Q: How does a small helical binder hold a surface where greasy side chains lie among charged ones? That is the problem posed by this site on Replication factor A protein 3 from Tremellomycetes.

The target sequence is: MSLFGPTPRVNAARLAQYKSQTVRLTGKVVRMDGDTAIIEASDGGQVQIKLHREANISDPFVEILGKVNDDLTIKVFSSMNLGSDLDLGVVEKVVQLAHTDKASGVFSD

The starting binder is: ERRVKRRLREVLRGASKAIQVLIRDFPRISLETIDEFLKELAEISPEVRRIYEEFRRILREDQ

This is the structural model for those sequences.
């Protein structure tokens, strides 16, 4: 499995280039409203996600895997709780590193 | 290089869950790139700094 795998890591600013694709987003839960939530992404942008009833988001920080809709919301396929203490600056740096040529060229094997 | 990456995976198992998830695939890229990435993250994360120090120790021992 490559560093990107089939699911690139993104921040809010990158969502428009991944419409109709599955992405991995790490961020802080800002609000939960029934079957939707707002996630603060690593670049500070807020992203609305659409949850199914089996989603289990219980920590302030999460990683979601989901499909980017045309309106830039994300339909969540799965989620992972990441605890209560995560520096989003570190997350943003990981996102930046994951999109460099060095990360992509090595994983094409 | 295979021995170094195995030891790096062991170091990563001791990291917090969030860091493990964020960088779990780093051992799959070249050692040169791993060094660059960990060094950059170490500038802003004390936890990754500790990981980077262990990685540098592993490199010295494997020469």
């Amino acid at each position: 499995m490559s560093l990107f795998g089939p699911t690139p890591r993104v921040n809010a600013a990158r969502l428009a280039q991944y419409k109709s694709q599955t992405v991995r987003l790490t961020g802080k839960v800002v609000r939960m409203d029934g079957d939707t939530a707002i996630i603060e992404a690593s670049d500070g942008g807020q992203v609305q996600i659409k949850l199914h009833r089996e989603a289990n988001i219980s920590d302030p920080f999460v990683e979601i895997l989901g499909k980017v809709n045309d309106d830039l919301t994300i339909k969540v396929f799965s989620s992972m709780n990441l605890g209560s203490d995560l520096d989003l600056g570190v997350v943003e740096k990981v996102v930046q590193l994951a999109h460099t040529d060095k990360a992509s060229g090595v994983f094409s094997d | 290089e295979r021995r170094v990456k195995r030891r790096l995976r062991e170091v990563l198992r001791g990291a917090s869950k969030a860091i493990q998830v964020l960088i779990r695939d780093f051992p799959r890229i070249s050692l040169e790139t791993i060094d660059e990435f960990l060094k950059e993250l170490a500038e802003i994360s004390p936890e990754v700094r500790r990981i980077y120090e262990e990685f540098r120790r592993i490199l010295r021992e494997d020469q």

A: At the outset, binder helix 2 lies against target Met80, Leu82, Leu86 and Val91, while helix 3 follows a target helix bearing Val90, Lys93, Val94 and Leu97. Every structure and binding effect here is computed, not measured. Edits are always in the binder, and each trial is compared with the baseline, the best design so far.

Q: What comes of histidine in place of Lys5 and glutamine in place of Glu40?

A: The pair is predicted to bind better and becomes the baseline. Gln40 stays against target Lys93, trading a salt bridge for a hydrogen bond, and binder Thr33 and Phe37 gain contact with target Lys102. Position 5 stays off the interface. Neither edit can be credited alone.

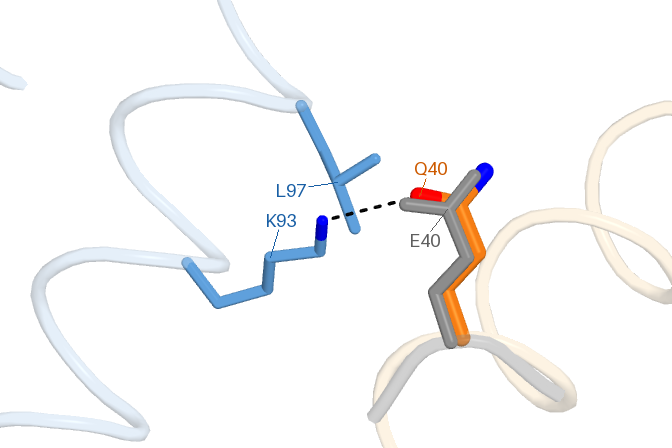
Glutamine in place of Glu40 near target Lys93 and Leu97, with the old side chain gray, the new orange and target residues blue. Throughout, dashed lines are the polar contacts of just the one model drawn; the description keeps to bonds found in a majority of the models.

Q: What about serine in place of Thr33 and arginine in place of Leu41?

A: Predicted affinity is far lower, and no reliable pose emerges. Thr33 rests on target Lys102 in the baseline, and Leu41 on target Lys93, Val94 and Leu97. Arginine would put a positive charge on that greasy patch beside a lysine, a plausible cause.

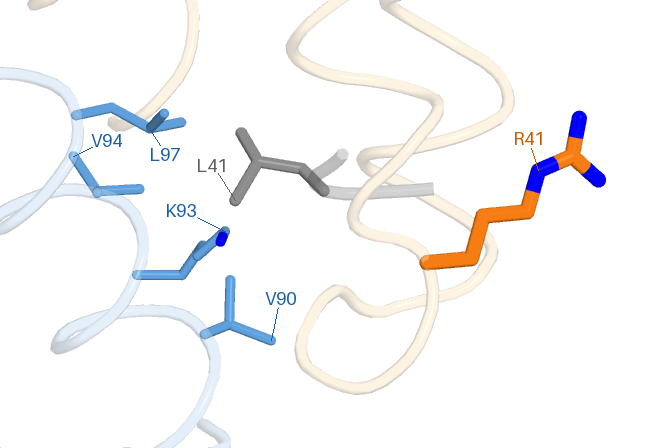
Arginine in place of Leu41, overlaid on the baseline pose near target Lys93, Val94 and Leu97.

Q: And asparagine in place of His5 with tryptophan in place of Ser30?

A: This is expected to hurt. Neither position holds a steady target contact before or after, and binder Asp25 even gains one with target Leu3, so the contacts leave the loss unexplained.

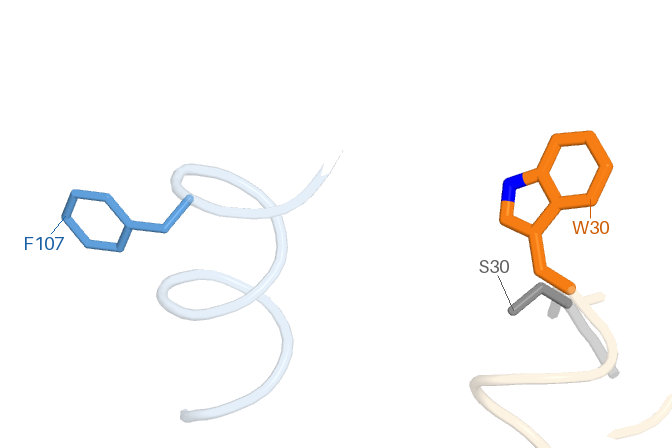
Tryptophan in place of Ser30, with target Phe107.

Q: How do phenylalanine in place of Leu8 and isoleucine in place of Val48 fare?

A: They are predicted to strengthen binding, and both carry forward. Phe8 stays off the target, and Ile48 only grazes target Val90. Binder Leu22, however, leaves target Thr26, gaining target Val90 and Val94 and a backbone hydrogen bond to target Arg9. The larger side chains may act indirectly, by adjusting how the binder's helices sit.

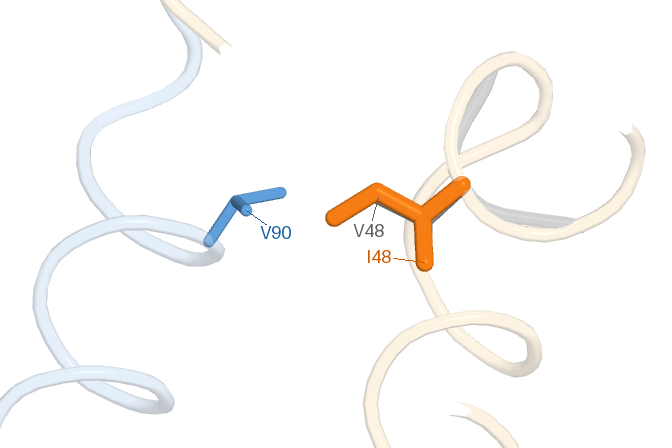
Isoleucine in place of Val48, with target Val90.

Q: What follows from threonine in place of Phe37 and leucine in place of Ile44?

A: The design is far inferior by the score. Phe37 spans target Leu97, Lys102 and Ala103, whereas threonine merely brushes Leu97. Leu44 keeps target Val90 but exchanges Lys93 for Gly89, and binder Leu22 loses its hydrogen bond. Removing the broad aromatic ring seems the likelier cause.

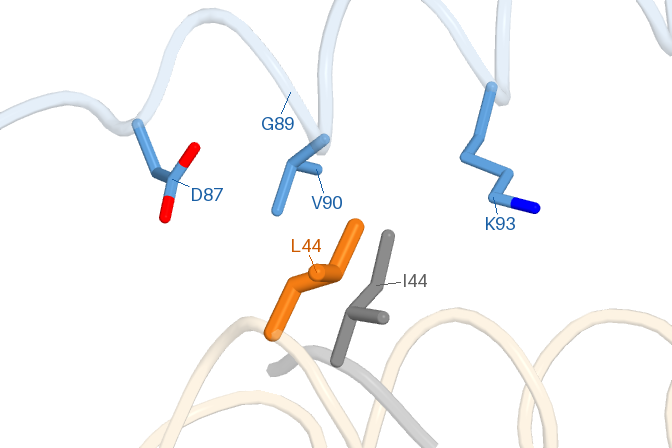
Leucine in place of Ile44, near target Gly89, Val90 and Lys93.

Q: Suppose there is glutamate in place of Val11, glycine in place of Arg24 and glutamate in place of Gln40?

A: Predicted affinity is about the same, so the baseline stays. Glycine gives up a salt bridge to target Glu63 but also escapes the like charges of target Arg9 and Arg24, effects that may cancel. Glu40 restores the salt bridge to target Lys93, and position 11 remains off the interface.

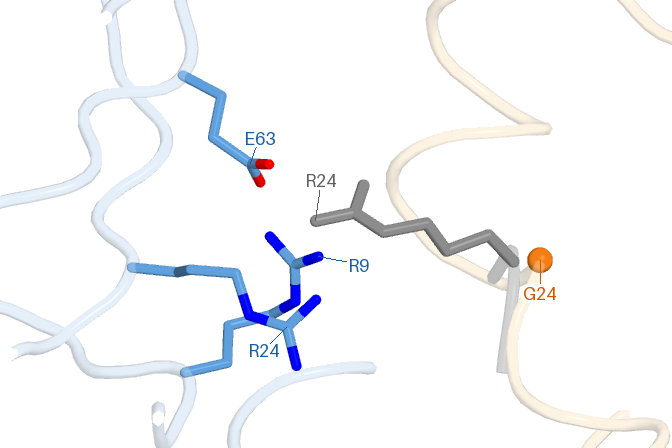
Glycine in place of binder Arg24, near target Arg9, Arg24 and Glu63.

Q: What of isoleucine in place of Ala18, lysine in place of Glu32 and lysine in place of Ile44?

A: These are predicted to weaken binding greatly, and the pose becomes uncertain. In the baseline, Ala18 meets target Leu86, Glu32 skims target Lys102, and Ile44 lies on target Val90 and Lys93. Both new lysines could face lysines on the target, and isoleucine might crowd position 18.

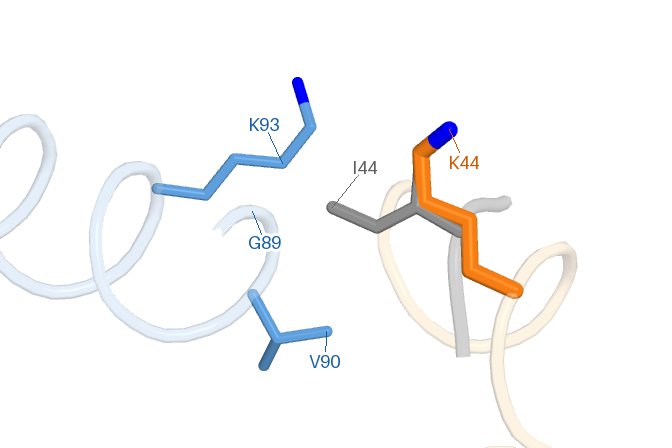
Lysine in place of Ile44, near target Gly89, Val90 and Lys93.

Q: And proline in place of Val21, glutamate in place of Gln40 and valine in place of Leu41?

A: The variant is predicted to bind far worse, with no dependable placement. Val21 ordinarily touches target Glu63, Met80 and Leu82, and its backbone hydrogen-bonds to target Arg9. Proline may distort the helix there, while valine shortens the reach toward target Val94 and Leu97. Glu40, tolerated earlier, is less suspect.

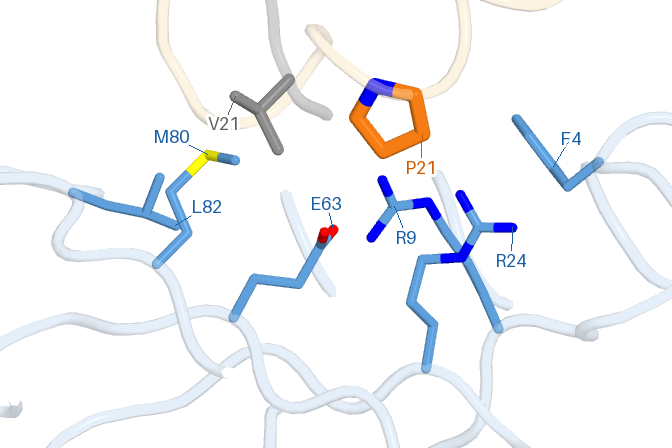
Proline in place of Val21, overlaid on the baseline pose near target Arg9, Met80 and Leu82.

Q: How about threonine in place of Glu1, proline in place of Ala18 and leucine in place of Ile29?

A: Together they are superior by the score and form the new baseline. Leu29 reaches target Ala103, where the baseline's isoleucine has no lasting contact. Pro18 keeps alanine's contact with target Leu86, and Thr1 stays clear of the target. The added nonpolar contact may help, though no trial isolates it.

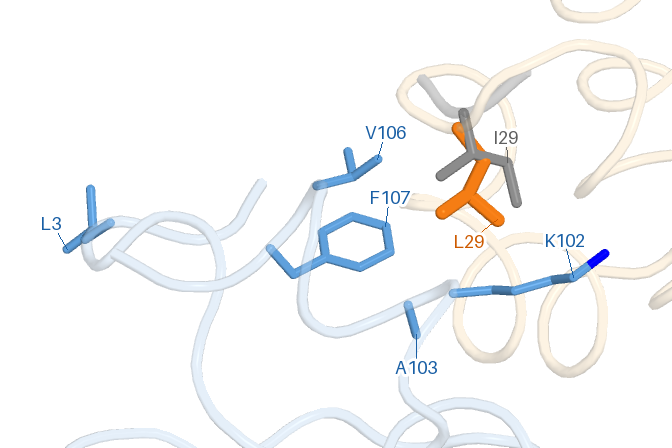
Leucine in place of Ile29, near target Ala103, Val106 and Phe107.

Q: What happens with aspartate in place of Val21, arginine in place of Phe37 and tryptophan in place of Leu41?

A: Predicted affinity is much lower, and the binder has no convincing pose. Three nonpolar contact residues change at once. Aspartate would face target Met80, Leu82 and the like-charged Glu63, arginine would approach target Lys102, and tryptophan may be too bulky beside target Val94.

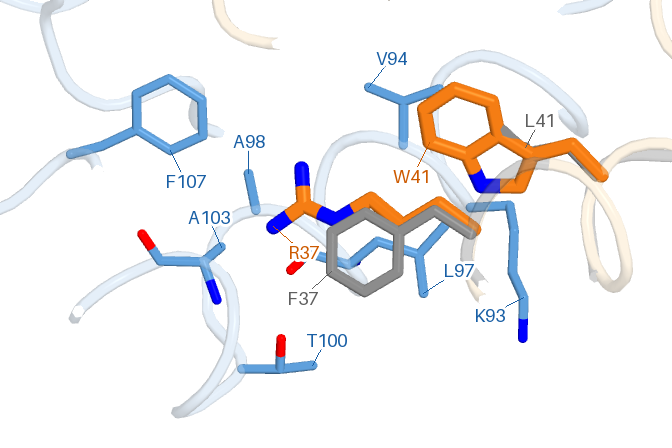
Tryptophan in place of Leu41 and arginine in place of Phe37, overlaid on the baseline pose near target Val94, Leu97 and Ala103.

Q: What about phenylalanine in place of Leu29 and glutamate in place of Ile48?

A: They are expected to hurt badly, leaving the pose unresolved. The ring may not fit where Leu29 meets target Ala103. Alternatively, a charge at position 48, on the fringe of target Val90, may upset the binder's own packing.

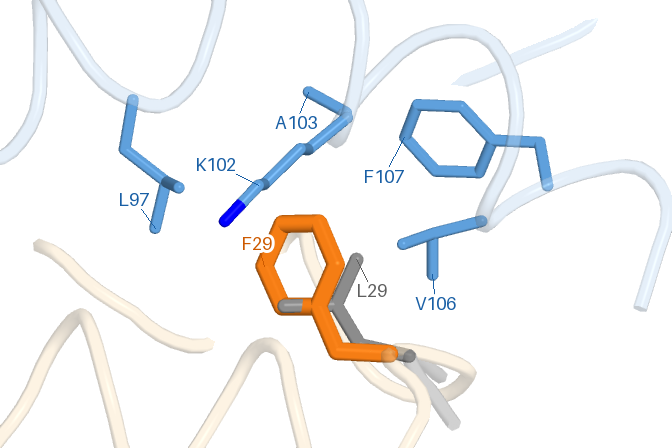
Phenylalanine in place of Leu29, near target Ala103, Val106 and Phe107.

Q: And isoleucine in place of Phe37 with aspartate in place of Gln40?

A: This pair is predicted to bind much worse. Isoleucine keeps target Leu97 but loses Lys102 and Ala103. Asp40 still touches target Lys93, without the hydrogen bond, and forms a salt bridge to target Lys102. Greasiness alone seems insufficient at position 37, where the ring's reach probably matters.

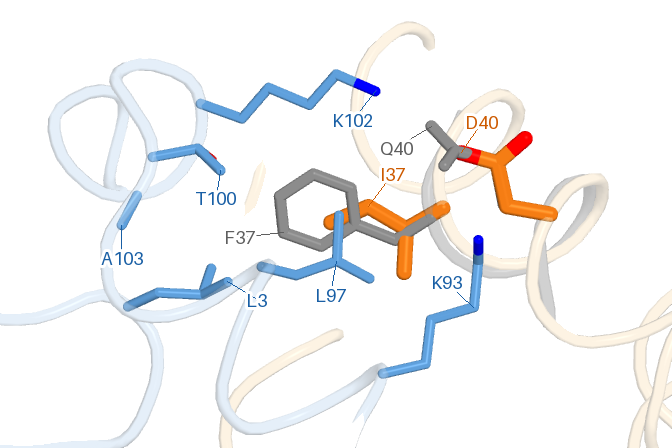
Isoleucine in place of Phe37 and aspartate in place of Gln40, near target Lys93, Leu97 and Lys102.

Q: What results from aspartate in place of Leu22 and valine in place of Phe37?

A: The result is far inferior by the score, with no trustworthy pose. Leu22 normally nestles among target Val90, Val91 and Val94, where a carboxylate would shed water without finding a partner. Valine also removes the ring at position 37, so either edit could be responsible.

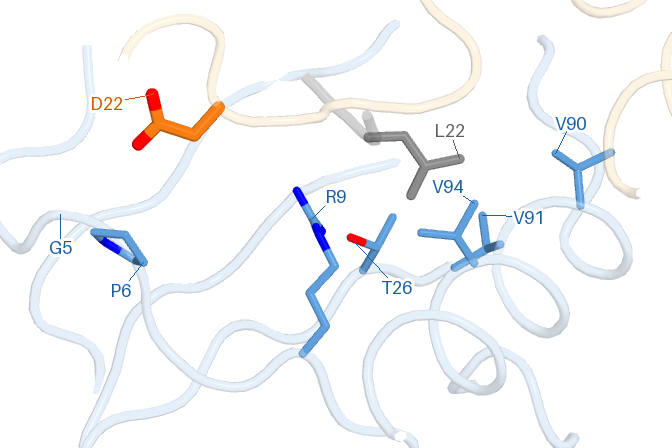
Aspartate in place of Leu22, overlaid on the baseline pose near target Val90, Val91 and Val94.

Q: How do tyrosine in place of Phe26 and isoleucine in place of Thr33 compare?

A: They are about level by the score and are not kept. Tyr26 newly brushes target Val94 and Leu97, and Ile33 rests on target Lys102 as threonine does. Binder Leu22 trades target Val90 and Val94 for Thr26, so small gains and losses may balance.

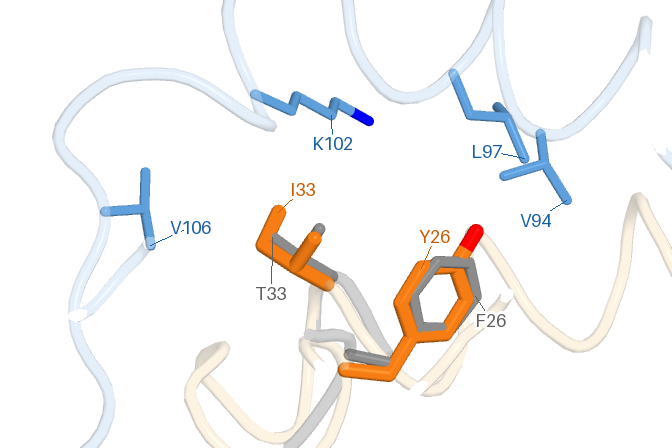
Tyrosine in place of Phe26 and isoleucine in place of Thr33, near target Val94, Leu97 and Lys102.

Q: What about serine in place of Thr1 and leucine in place of Ile44?

A: Predicted binding is essentially unchanged. Position 1 stays off the target, and Leu44 keeps target Lys93 while losing Val90. This tolerance suggests that threonine at position 37 drove the earlier loss involving Leu44.

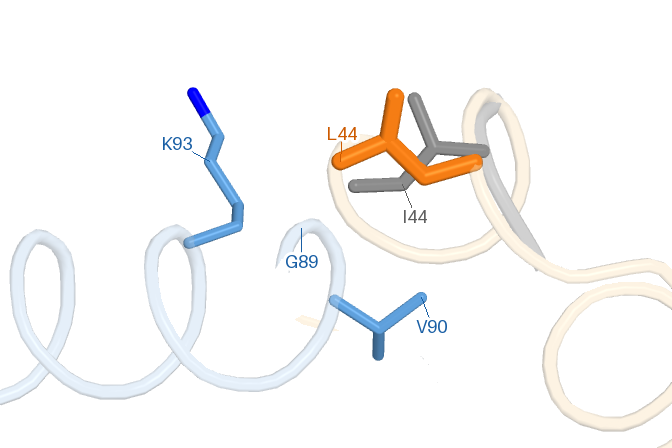
Leucine in place of Ile44, with target Gly89, Val90 and Lys93.

Q: And aspartate in place of Arg24, lysine in place of Glu36 and glutamate in place of Ile44?

A: The combination is predicted to weaken binding. Asp24 gives up target Glu63 but forms salt bridges with target Arg9 and Arg24. However, Lys36 turns a salt bridge with target Lys102 into repulsion, and Glu44 only skims target Asp87 and Val90. Binder Val21 and Leu22 also lose nonpolar contacts. These costs apparently outweigh the new charge pairs.

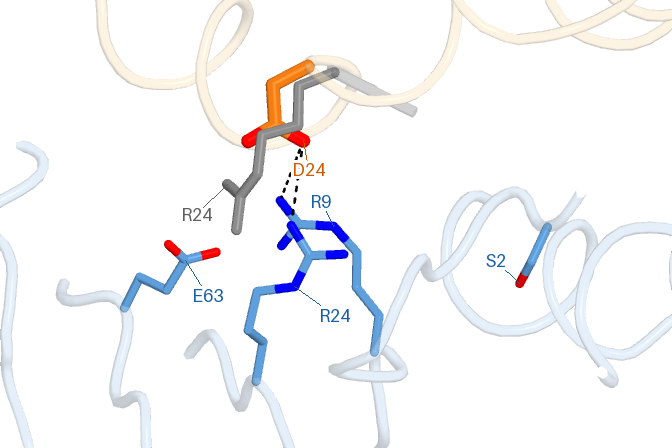
Aspartate in place of binder Arg24, near target Arg9, Arg24 and Glu63.

Q: What comes of leucine in place of Ile44 and valine in place of Ile51?

A: Predicted affinity hardly moves. Leu44 again retains only target Lys93, and position 51 is off the interface either way. Binder Leu22 slips from target Val90 and Val94 without evident cost.

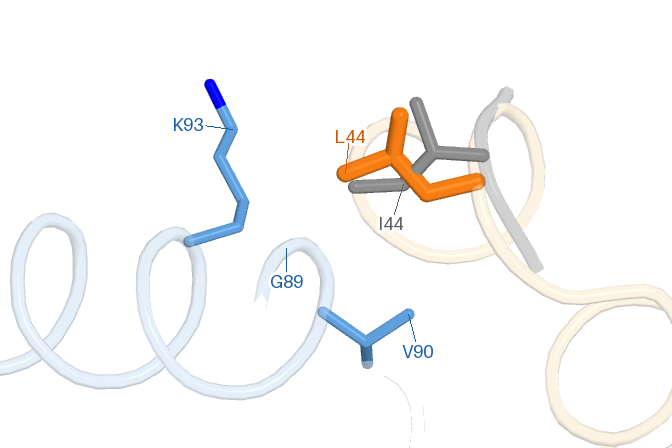
Leucine in place of Ile44, beside target Val90 and Lys93.

Q: How about lysine in place of Ile23 and valine in place of Leu41?

A: They are expected to hurt greatly, and no firm pose remains. Ile23 only grazes target Val94, but a charge there may disturb nearby nonpolar packing. Valine may also be too short to cover target Lys93, Val94 and Leu97 as Leu41 does.

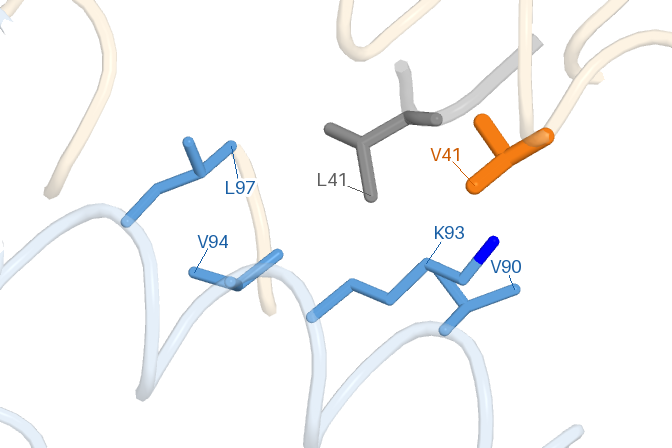
Valine in place of Leu41, near target Lys93, Val94 and Leu97.

Q: And proline in place of Ser30 with leucine in place of Ile44?

A: The pair is predicted to bind about as well as the baseline, which stays. Loop position 30 has no steady target contact with either residue, and Leu44 once more keeps target Lys93 without Val90.

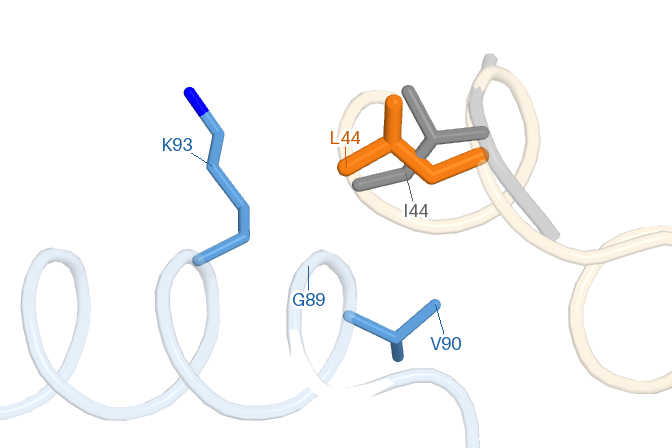
Leucine in place of Ile44, near target Val90 and Lys93.

Q: Which design is best overall?

A: The one carrying Thr1, His5, Phe8, Pro18, Leu29, Gln40 and Ile48. It is predicted to bind far better than the start, and its interface is modelled with confidence.

Its sequence is: TRRVHRRFREVLRGASKPIQVLIRDFPRLSLETIDEFLKQLAEISPEIRRIYEEFRRILREDQ

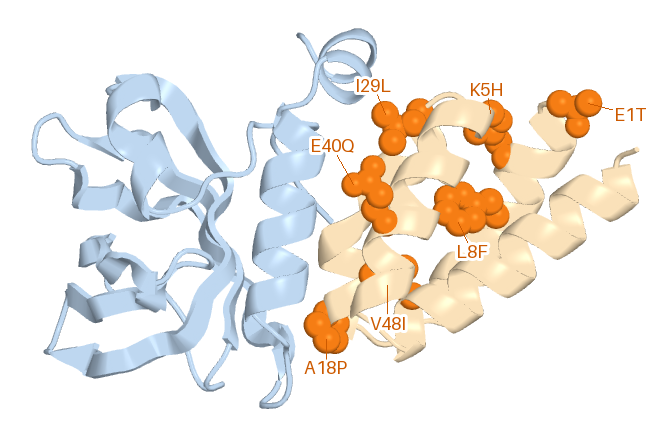
The final complex, with the target pale blue, the binder pale orange and side chains that differ from the start as orange spheres.

Q: What does this target want from a binder?

A: The predictions favor a nonpolar center, although grouped edits make each assignment an inference. Binder Val21 covers target Met80 and Leu82, Leu22 sits among the target's valines, and Leu41 meets target Val94 and Leu97. Position 37 appears to need an aromatic ring broad enough to span target Leu97, Lys102 and Ala103. Isoleucine or leucine suits position 44, leucine suits 29, and compact proline or alanine suits 18.

At the rim, the predictions favor glutamate at position 36 opposite target Lys102 and accept glutamine or glutamate at 40 opposite target Lys93. They disfavor charges in the greasy center, positive residues facing those lysines, proline at 21, and smaller side chains at 37 or 41.